# Substitutions in a minibinder against galactose isomerase

The target is a bacterial galactose isomerase.

Target sequence: MRIAFGTDESTEITRHVKRWLTERGHEVVVVGEDIAWPEVGRGVGEAVADGRAERGVVCCWTGTGVSIAANKVPGVRAALCTDRETAAGARKWNDANVLALGLRLTSATVADEMLDAFLGTAPEQSEAANYTRLG

Starting binder: GKKYSKEDLEELLEKIRKLRRELRRLRAEGKINNEEFEEQDEKFKELIRKVWKIKDDGSLSNKDIQLLYSGFKNTKRDYSELLEEYKKNQ

Folding the sequences together gives this model.
């Protein structure tokens, strides 16, 4: 799967995320690293909205800024996730196409669980009446 | 006039994005279903990917760009037909 990736700060977690994705056969398209968080969110969001990537992963310290920035892009549903359950729910109920995570509290183990759930969970068709109302 | 500029490609991208916003609004309003949306929107995304390929290649071949604009015209016609079909069923 083509995954757009960006972070405003490179850390061991961001390197781990990219490695986890490539080891599982995903193509990581790095949109930006160590650049301002509004550009991270916008750039990854645009890649996803344009169909240049199927999913996006955005990181900043708390994850809130990149999530907000990505959601300004029409067609993006960015979800700030903290664990496997929120990542699965973001897919299942909200058809989220961008995973946002905070570097402050995300361990490598939690990142693995979130990525696995986010990339492996299909949206429930019964919920489409709600999330398509966002556009 | 046979030479296209990078500004022409940016203008085309914006035209496609505008039509995609309209398409999303129609789905949000329930005027088209998700299957109709996805079929039409995939055509728009294919055009966007072609624009990016031409931009990344750095070569502004008149033939490739003419085919791109022809594709846009055809896709816009498909979109117009979708809208007319919906209006007839109102």
């Amino acid at each position: 799967m083509r995954i757009a990736f960006g972070t405003d700060e490179s850390t061991e977690i961001t390197r781990h995320v990219k490695r986890w994705l490539t080891e599982r056969g995903h193509e990581v398209v790095v949109v930006g690293e160590d650049i301002a968080w509004p550009e991270v969110g916008r750039g990854v969001g645009e890649a996803v909205a344009d169909g240049r990537a199927e999913r996006g992963v955005v990181c900043c310290w708390t994850g809130t800024g990149v999530s907000i920035a990505a959601n300004k892009v029409p067609g993006v549903r960015a979800a700030l996730c903290t664990d496997r359950e929120t990542a699965a729910g973001a897919r299942k109920w909200n058809d989220a196409n961008v995973l946002a995570l905070g570097l402050r509290l995300t361990s490598a183990t939690v990142a693995d669980e979130m990525l696995d759930a986010f990339l492996g969970t299909a949206p429930e068709q019964s919920e489409a009446a709600n999330y398509t109302r966002l556009g | 006039g046979k030479k296209y500029s990078k500004e022409d490609l940016e203008e085309l991208l914006e035209k496609i994005r505008k039509l995609r916003r309209e398409l999303r609004r129609l789905r949000a309003e329930g005027k088209i279903n998700n299957e109709e949306f996805e079929e039409q929107d995939e055509k728009f995304k294919e055009l966007i990917r072609k624009v990016w390929k031409i931009k990344d290649d750095g070569s502004l071949s008149n033939k490739d760009i003419q085919l791109l604009y022809s594709g846009f015209k055809n896709t816009k016609r498909d979109y117009s037909e979708l809208l007319e079909e919906y209006k007839k069923n109102q």

All structures and binding effects here are computed, and only experiments could confirm them.

## N34Y/K45R/W52Y

On binder helix 2, Asn34 grazes target Thr132, Lys45 rests against target Asp50, and Trp52 meets target Arg52. What happens with two tyrosines and an arginine?

Prediction: The candidate is a poorer predicted binder than the starting design, which remains the incumbent. Its placement is uncertain, and no single substitution can be blamed.

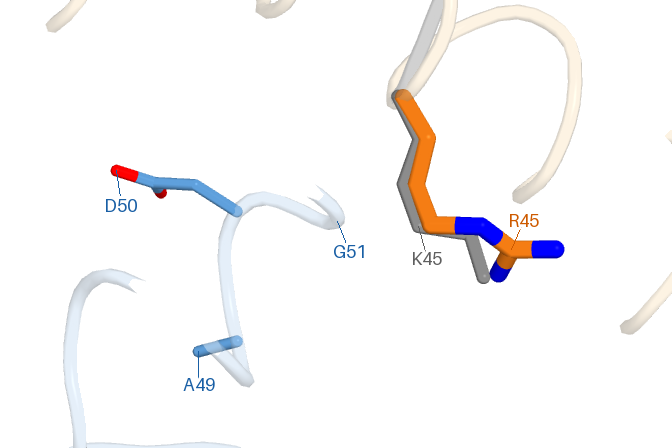
K45R overlaid on the incumbent's pose, with the old side chain gray, the new one orange, and target Ala49, Asp50 and Gly51 blue. Dashes in these pictures mark polar contacts in a single prediction; a bond that most other predictions lack is treated as absent in the text.

## E10K/R20N

On binder helix 1, Glu10 has no steady target contact, while Arg20 hydrogen-bonds to the backbone of target Ala49. What follows from reversing one charge and removing the other?

Prediction: Binding is predicted to improve greatly, and both substitutions are kept. Binder Asn20 only brushes target Ala49, whose backbone now bonds to binder Arg24. The shorter side chain may make room for its neighbour, though neither substitution is tested alone.

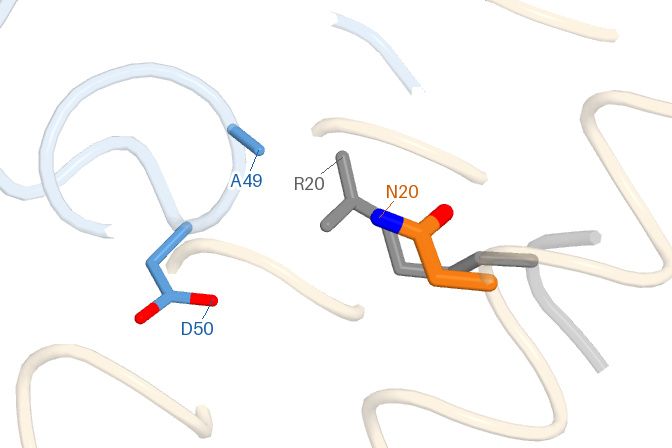
R20N beside target Ala49 and Asp50.

## I16F/R49K

Binder Ile16, on helix 1, has no regular target partner. Binder Arg49, on helix 2, lies against target Gly51 and hydrogen-bonds to its backbone. Do phenylalanine and lysine serve here?

Prediction: This is a far poorer predicted binder, with no reliable placement. Lysine keeps the charge but may lack arginine's reach and bonding geometry; phenylalanine could also disturb the fold.

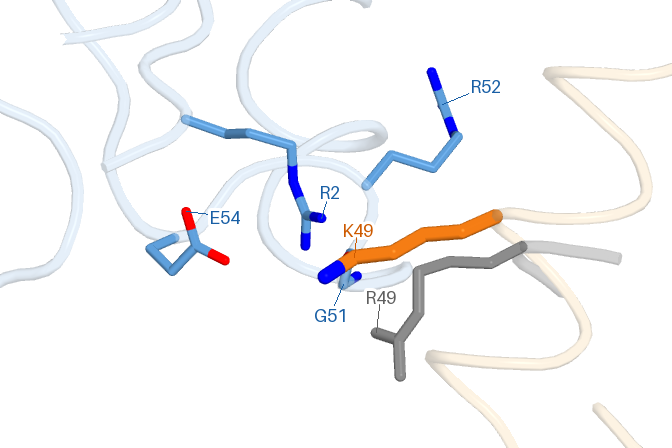
R49K overlaid on the incumbent's pose near target Arg2, Gly51 and Arg52.

## I48S

Ile48, on binder helix 2, sits against target Asp50. How does a small hydroxyl side chain compare?

Prediction: Serine gives a better predicted binder, the new incumbent. It still contacts target Asp50, which gains a hydrogen bond from binder Trp52. Binder Arg17 is no longer near the like-charged target Arg52, although binder Arg24 loses its bond to target Ala49. A small polar neighbour probably suits the carboxylate better than a hydrocarbon does.

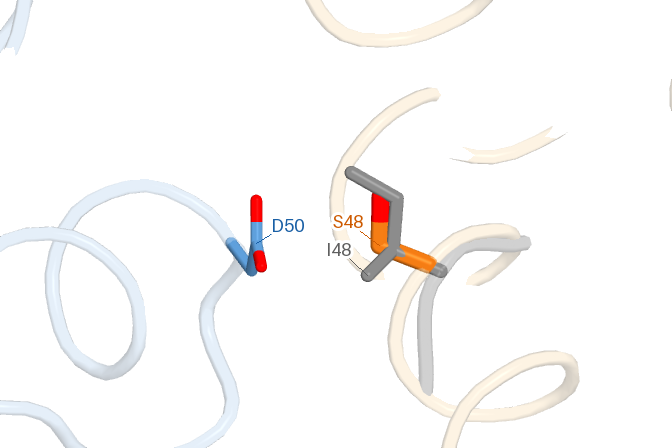
I48S beside target Asp50.

## R49D

Binder Arg49 bonds to the backbone of target Gly51 and lies near the positive target Arg2. What if its charge is reversed?

Prediction: Aspartate is predicted to impair binding severely, leaving the pose unresolved. Reaching that backbone probably matters more than relieving repulsion, and aspartate is short and lacks a side-chain donor.

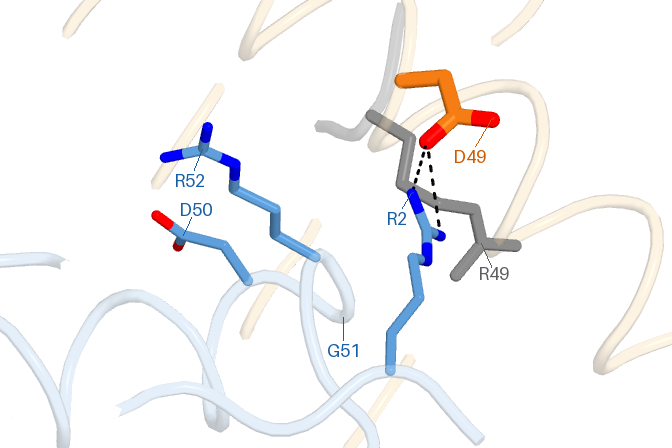
R49D among target Arg2, Asp50, Gly51 and Arg52.

## R24H/K55I

Arg24, on binder helix 1, contacts target Gly75 and Gly135; binder Lys55, on helix 2, has no lasting target contact. How do histidine and isoleucine fare?

Prediction: The pair is predicted to improve binding and carries forward. Binder His24 meets the same glycines, while binder Ala28 loses contact with target Arg133. A compact ring may fit well against exposed backbone, but K55I could contribute too.

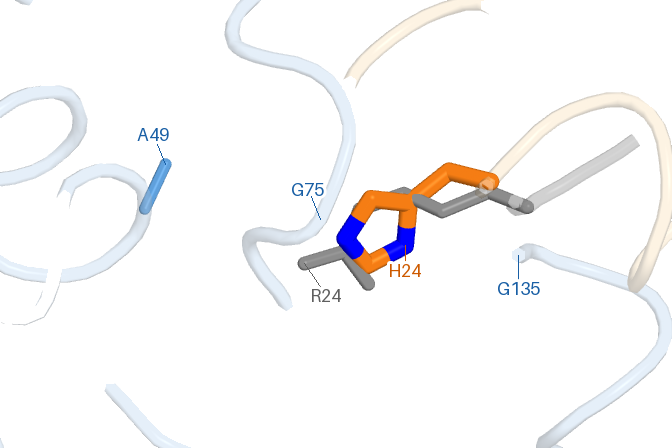
R24H with target Ala49, Gly75 and Gly135.

## L13E

Leu13, on binder helix 1, makes only glancing contact with target Asp50. Does a glutamate here matter?

Prediction: The candidate is a much poorer predicted binder and cannot be placed reliably. Glutamate may repel target Asp50, or losing leucine may loosen the binder's own helical packing.

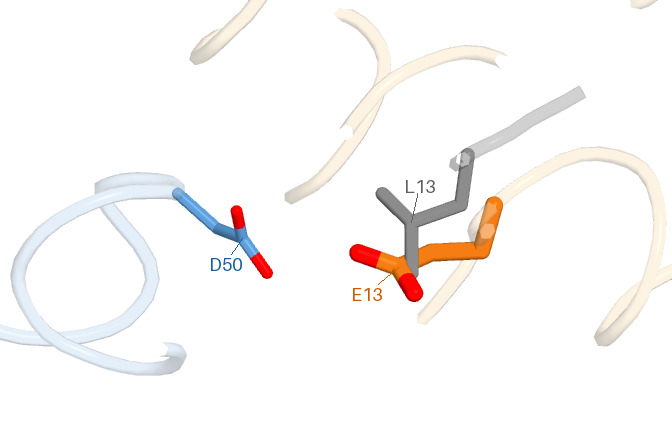
L13E near target Asp50.

## R17Y/H24N/R49K

Arg17, on binder helix 1, forms salt bridges with target Glu46 and Asp50. Binder His24 meets target Gly75 and Gly135, and binder Arg49 bonds to target Gly51. What do tyrosine, asparagine and lysine bring?

Prediction: Together they are predicted to impair binding greatly, and no clear pose emerges. Tyrosine cannot form salt bridges, a plausible cause, though the other substitutions may share responsibility.

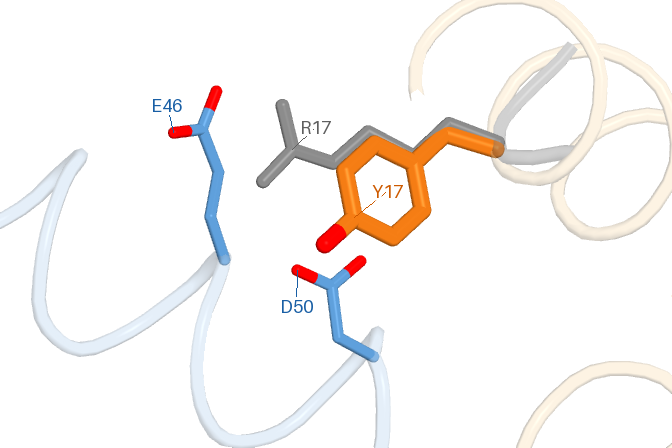
R17Y overlaid on the incumbent's pose beside target Glu46 and Asp50.

## R17N/R27Y

Binder Arg17 pairs with target Glu46 and Asp50. Further along helix 1, binder Arg27 touches target Thr132, bonds to the backbone of target Gly135, and sits near target Arg77. What if both become neutral?

Prediction: The result is a far poorer predicted binder of uncertain orientation. Losing the arginines' polar interactions probably outweighs any reduced repulsion from target Arg77.

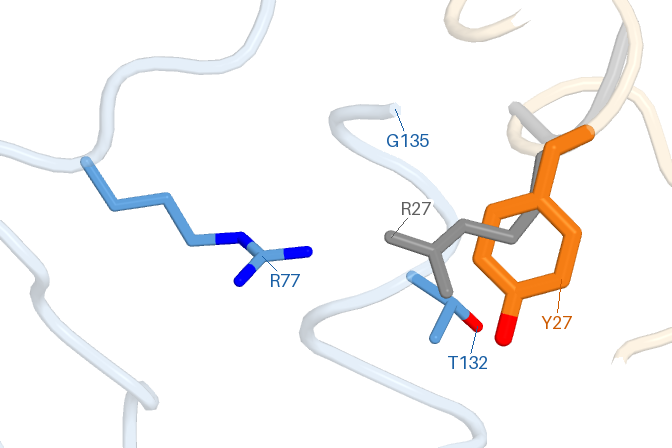
R27Y overlaid on the incumbent's pose with target Arg77, Thr132 and Gly135.

## R21A/N34D/D57S

Arg21, on binder helix 1, leans on target Pro74. On binder helix 2, Asn34 grazes target Thr132 and Asp57 has no steady partner. Where do alanine, aspartate and serine lead?

Prediction: This better predicted binder becomes the incumbent. Binder Ala21 retains the proline contact, while Asp34 and Ser57 make no consistent target contact. A methyl group may suffice against proline, but the contacts do not clearly explain the gain.

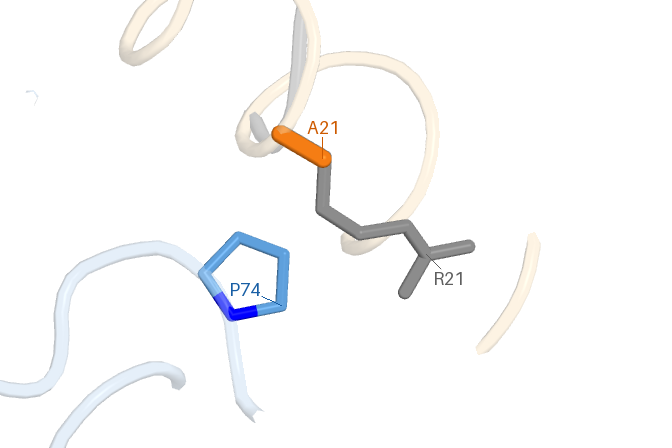
R21A beside target Pro74.

## K45E

Binder Lys45 now rests against target Asp50 and Gly51. How does glutamate do in its place?

Prediction: It is predicted to impair binding sharply, with no dependable pose. The likely reason is that a negative charge replaces a positive one beside target Asp50.

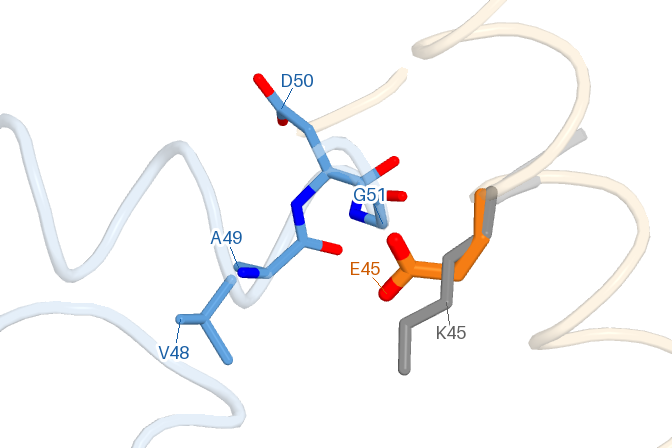
K45E overlaid on the incumbent's pose near target Ala49, Asp50 and Gly51.

## E14K

Glu14, on binder helix 1, lies near the similarly charged target Glu46. What does switching to lysine do?

Prediction: Predicted binding is essentially unchanged, so the incumbent stays. The like-charge pairing disappears, but lysine finds no steady partner, suggesting a peripheral position.

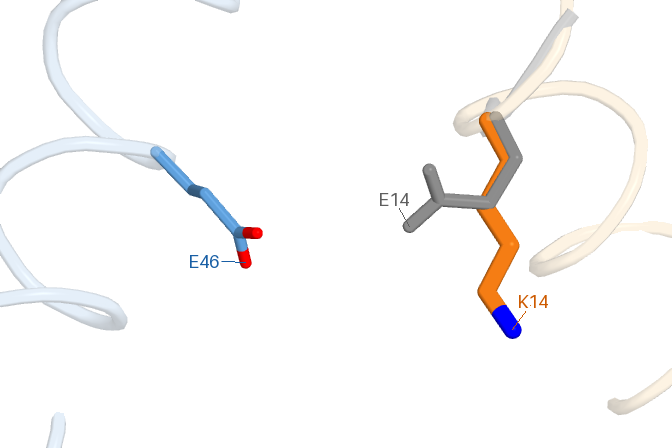
E14K near target Glu46.

## K45Y/R49W

Binder Lys45 contacts target Asp50 and Gly51, and binder Arg49 bonds to that glycine's backbone. How do aromatic rings compare?

Prediction: They make a much poorer predicted binder, without a settled pose. Bulky rings may fit this polar patch less well than flexible, positive side chains.

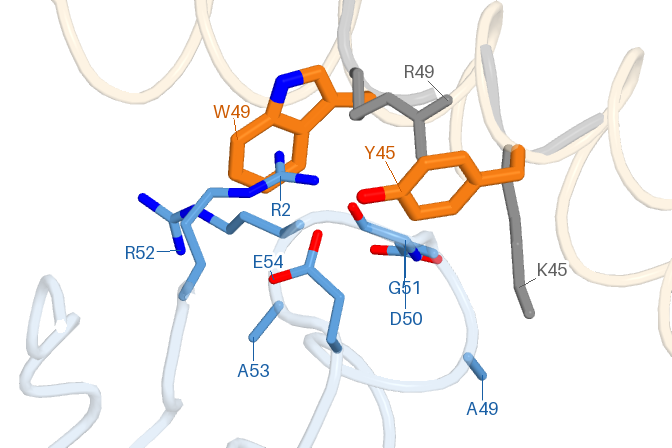
K45Y/R49W overlaid on the incumbent's pose around target Asp50, Gly51 and Arg52.

## R27L/K45Y/W52M

Binder Arg27 engages target Thr132 and Gly135, and binder Lys45 meets target Asp50 and Gly51. Binder Trp52 bonds to target Asp50 and lies against target Arg52. What comes of leucine, tyrosine and methionine?

Prediction: The trio is predicted to impair binding heavily, and its placement is unclear. Leucine and methionine cannot donate the original hydrogen bonds, which may explain part of the loss.

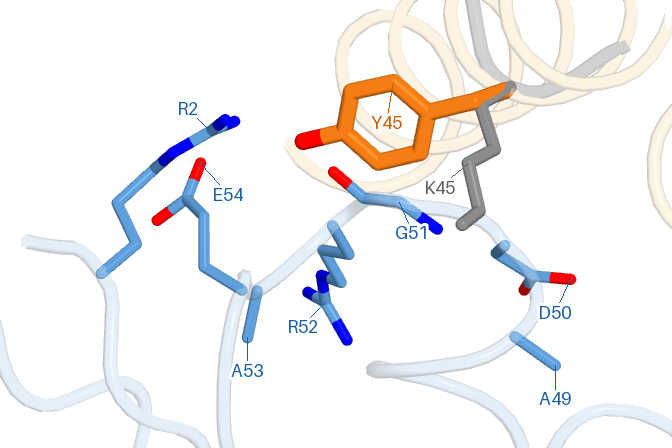
K45Y overlaid on the incumbent's pose near target Asp50, Gly51 and Arg52.

## L13E/R49S/D56N

Binder Leu13 skims target Asp50, binder Arg49 bonds to target Gly51, and Asp56, on binder helix 2, forms a salt bridge with target Arg52. What if all three change?

Prediction: This candidate is a far poorer predicted binder and lacks a trustworthy pose. L13E, already damaging alone, may be enough to explain it, so the salt bridge's value remains unknown.

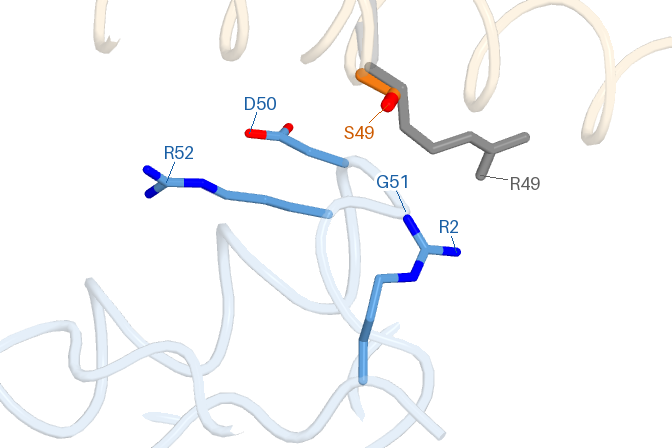
R49S overlaid on the incumbent's pose among target Arg2, Asp50, Gly51 and Arg52.

## E14M/R17F

Binder Glu14 sits near target Glu46, while binder Arg17 bridges target Glu46 and Asp50. How does a hydrophobic pair perform?

Prediction: It is predicted to impair binding greatly, leaving the arrangement in doubt. Since position 14 tolerates lysine, losing the arginine's salt bridges is the likelier cause.

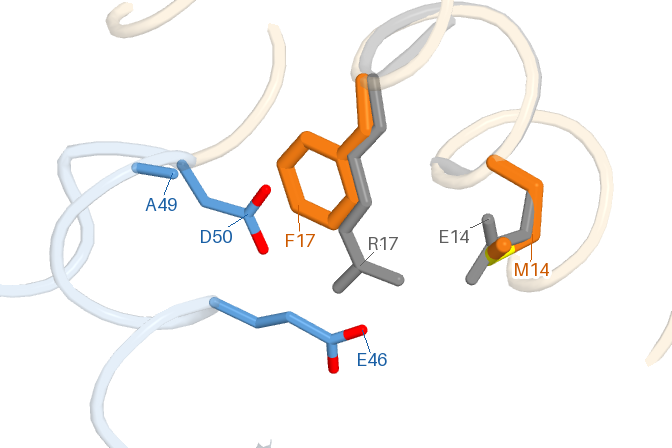
E14M/R17F overlaid on the incumbent's pose with target Glu46, Ala49 and Asp50.

## S48H/R49Y

Binder Ser48 touches target Asp50, and binder Arg49 bonds to target Gly51. What happens when both acquire rings?

Prediction: The candidate is a much poorer predicted binder. Its His48 hydrogen-bonds to target Asp50, and its Tyr49 contacts target Arg52. However, the bond to target Gly51 is gone, binder Trp52 loses its hydrogen bond, and binder Asp56 loses its salt bridge. Binder Glu14 is no longer near a like charge, but binder Arg17 approaches target Arg52. The new contacts apparently cannot repay these costs.

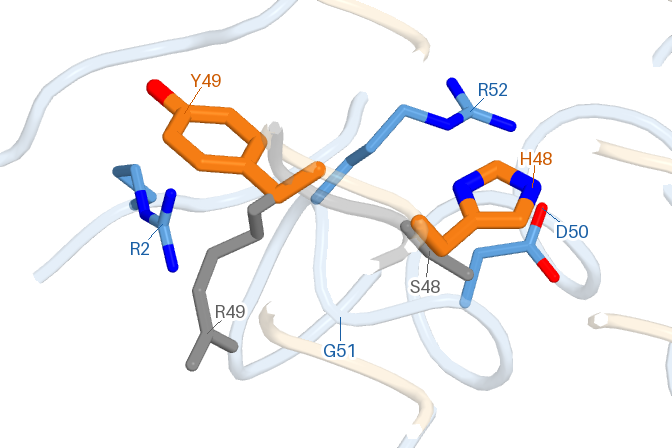
S48H/R49Y among target Arg2, Asp50, Gly51 and Arg52.

## E10K/R20N/R21A/R24H/N34D/I48S/K55I/D57S

The incumbent with these substitutions is the best design overall, a far better predicted binder than the start, with a confidently modelled interface.

Final binder: GKKYSKEDLKELLEKIRKLNAELHRLRAEGKINDEEFEEQDEKFKELSRKVWKIIDSGSLSNKDIQLLYSGFKNTKRDYSELLEEYKKNQ

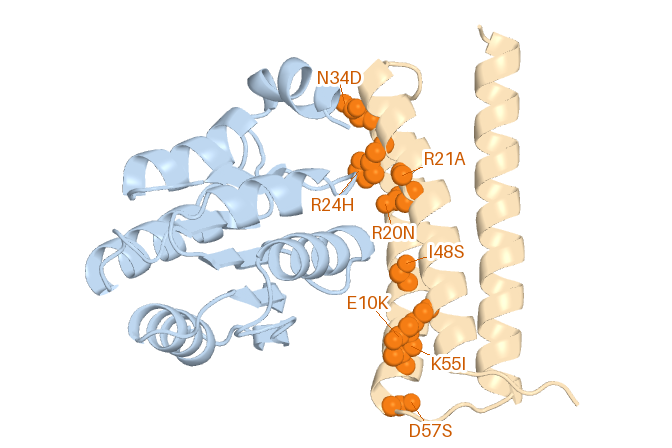
The final complex, with the target pale blue, the binder pale orange, and side chains that differ from the start as orange spheres.

## What does this target want from a binder?

The predictions favor long, positive binder side chains around target Glu46, Asp50 and Gly51: Arg17 for salt bridges, Lys45 beside the aspartate, and Arg49 for a backbone hydrogen bond. Of these, only positions 45 and 49 are substituted alone, both by charge reversal. Nearby, a small, polar binder Ser48 is favored, with binder Trp52 bonding to target Asp50 and binder Asp56 pairing with target Arg52.

Against target Pro74, Gly75 and Gly135, the favored design uses compact Ala21 and His24, plus Arg27 for another backbone bond. It also has the shorter Asn20, and its Ala28 again touches target Arg133. None of these positions is tested in isolation.

The predictions argue against acidic residues at binder positions 13, 45 and 49 and, from combined substitutions, against aromatic rings at 17, 45 and 49. They also favor keeping a hydrogen-bonded arginine even when a like charge on the target lies nearby.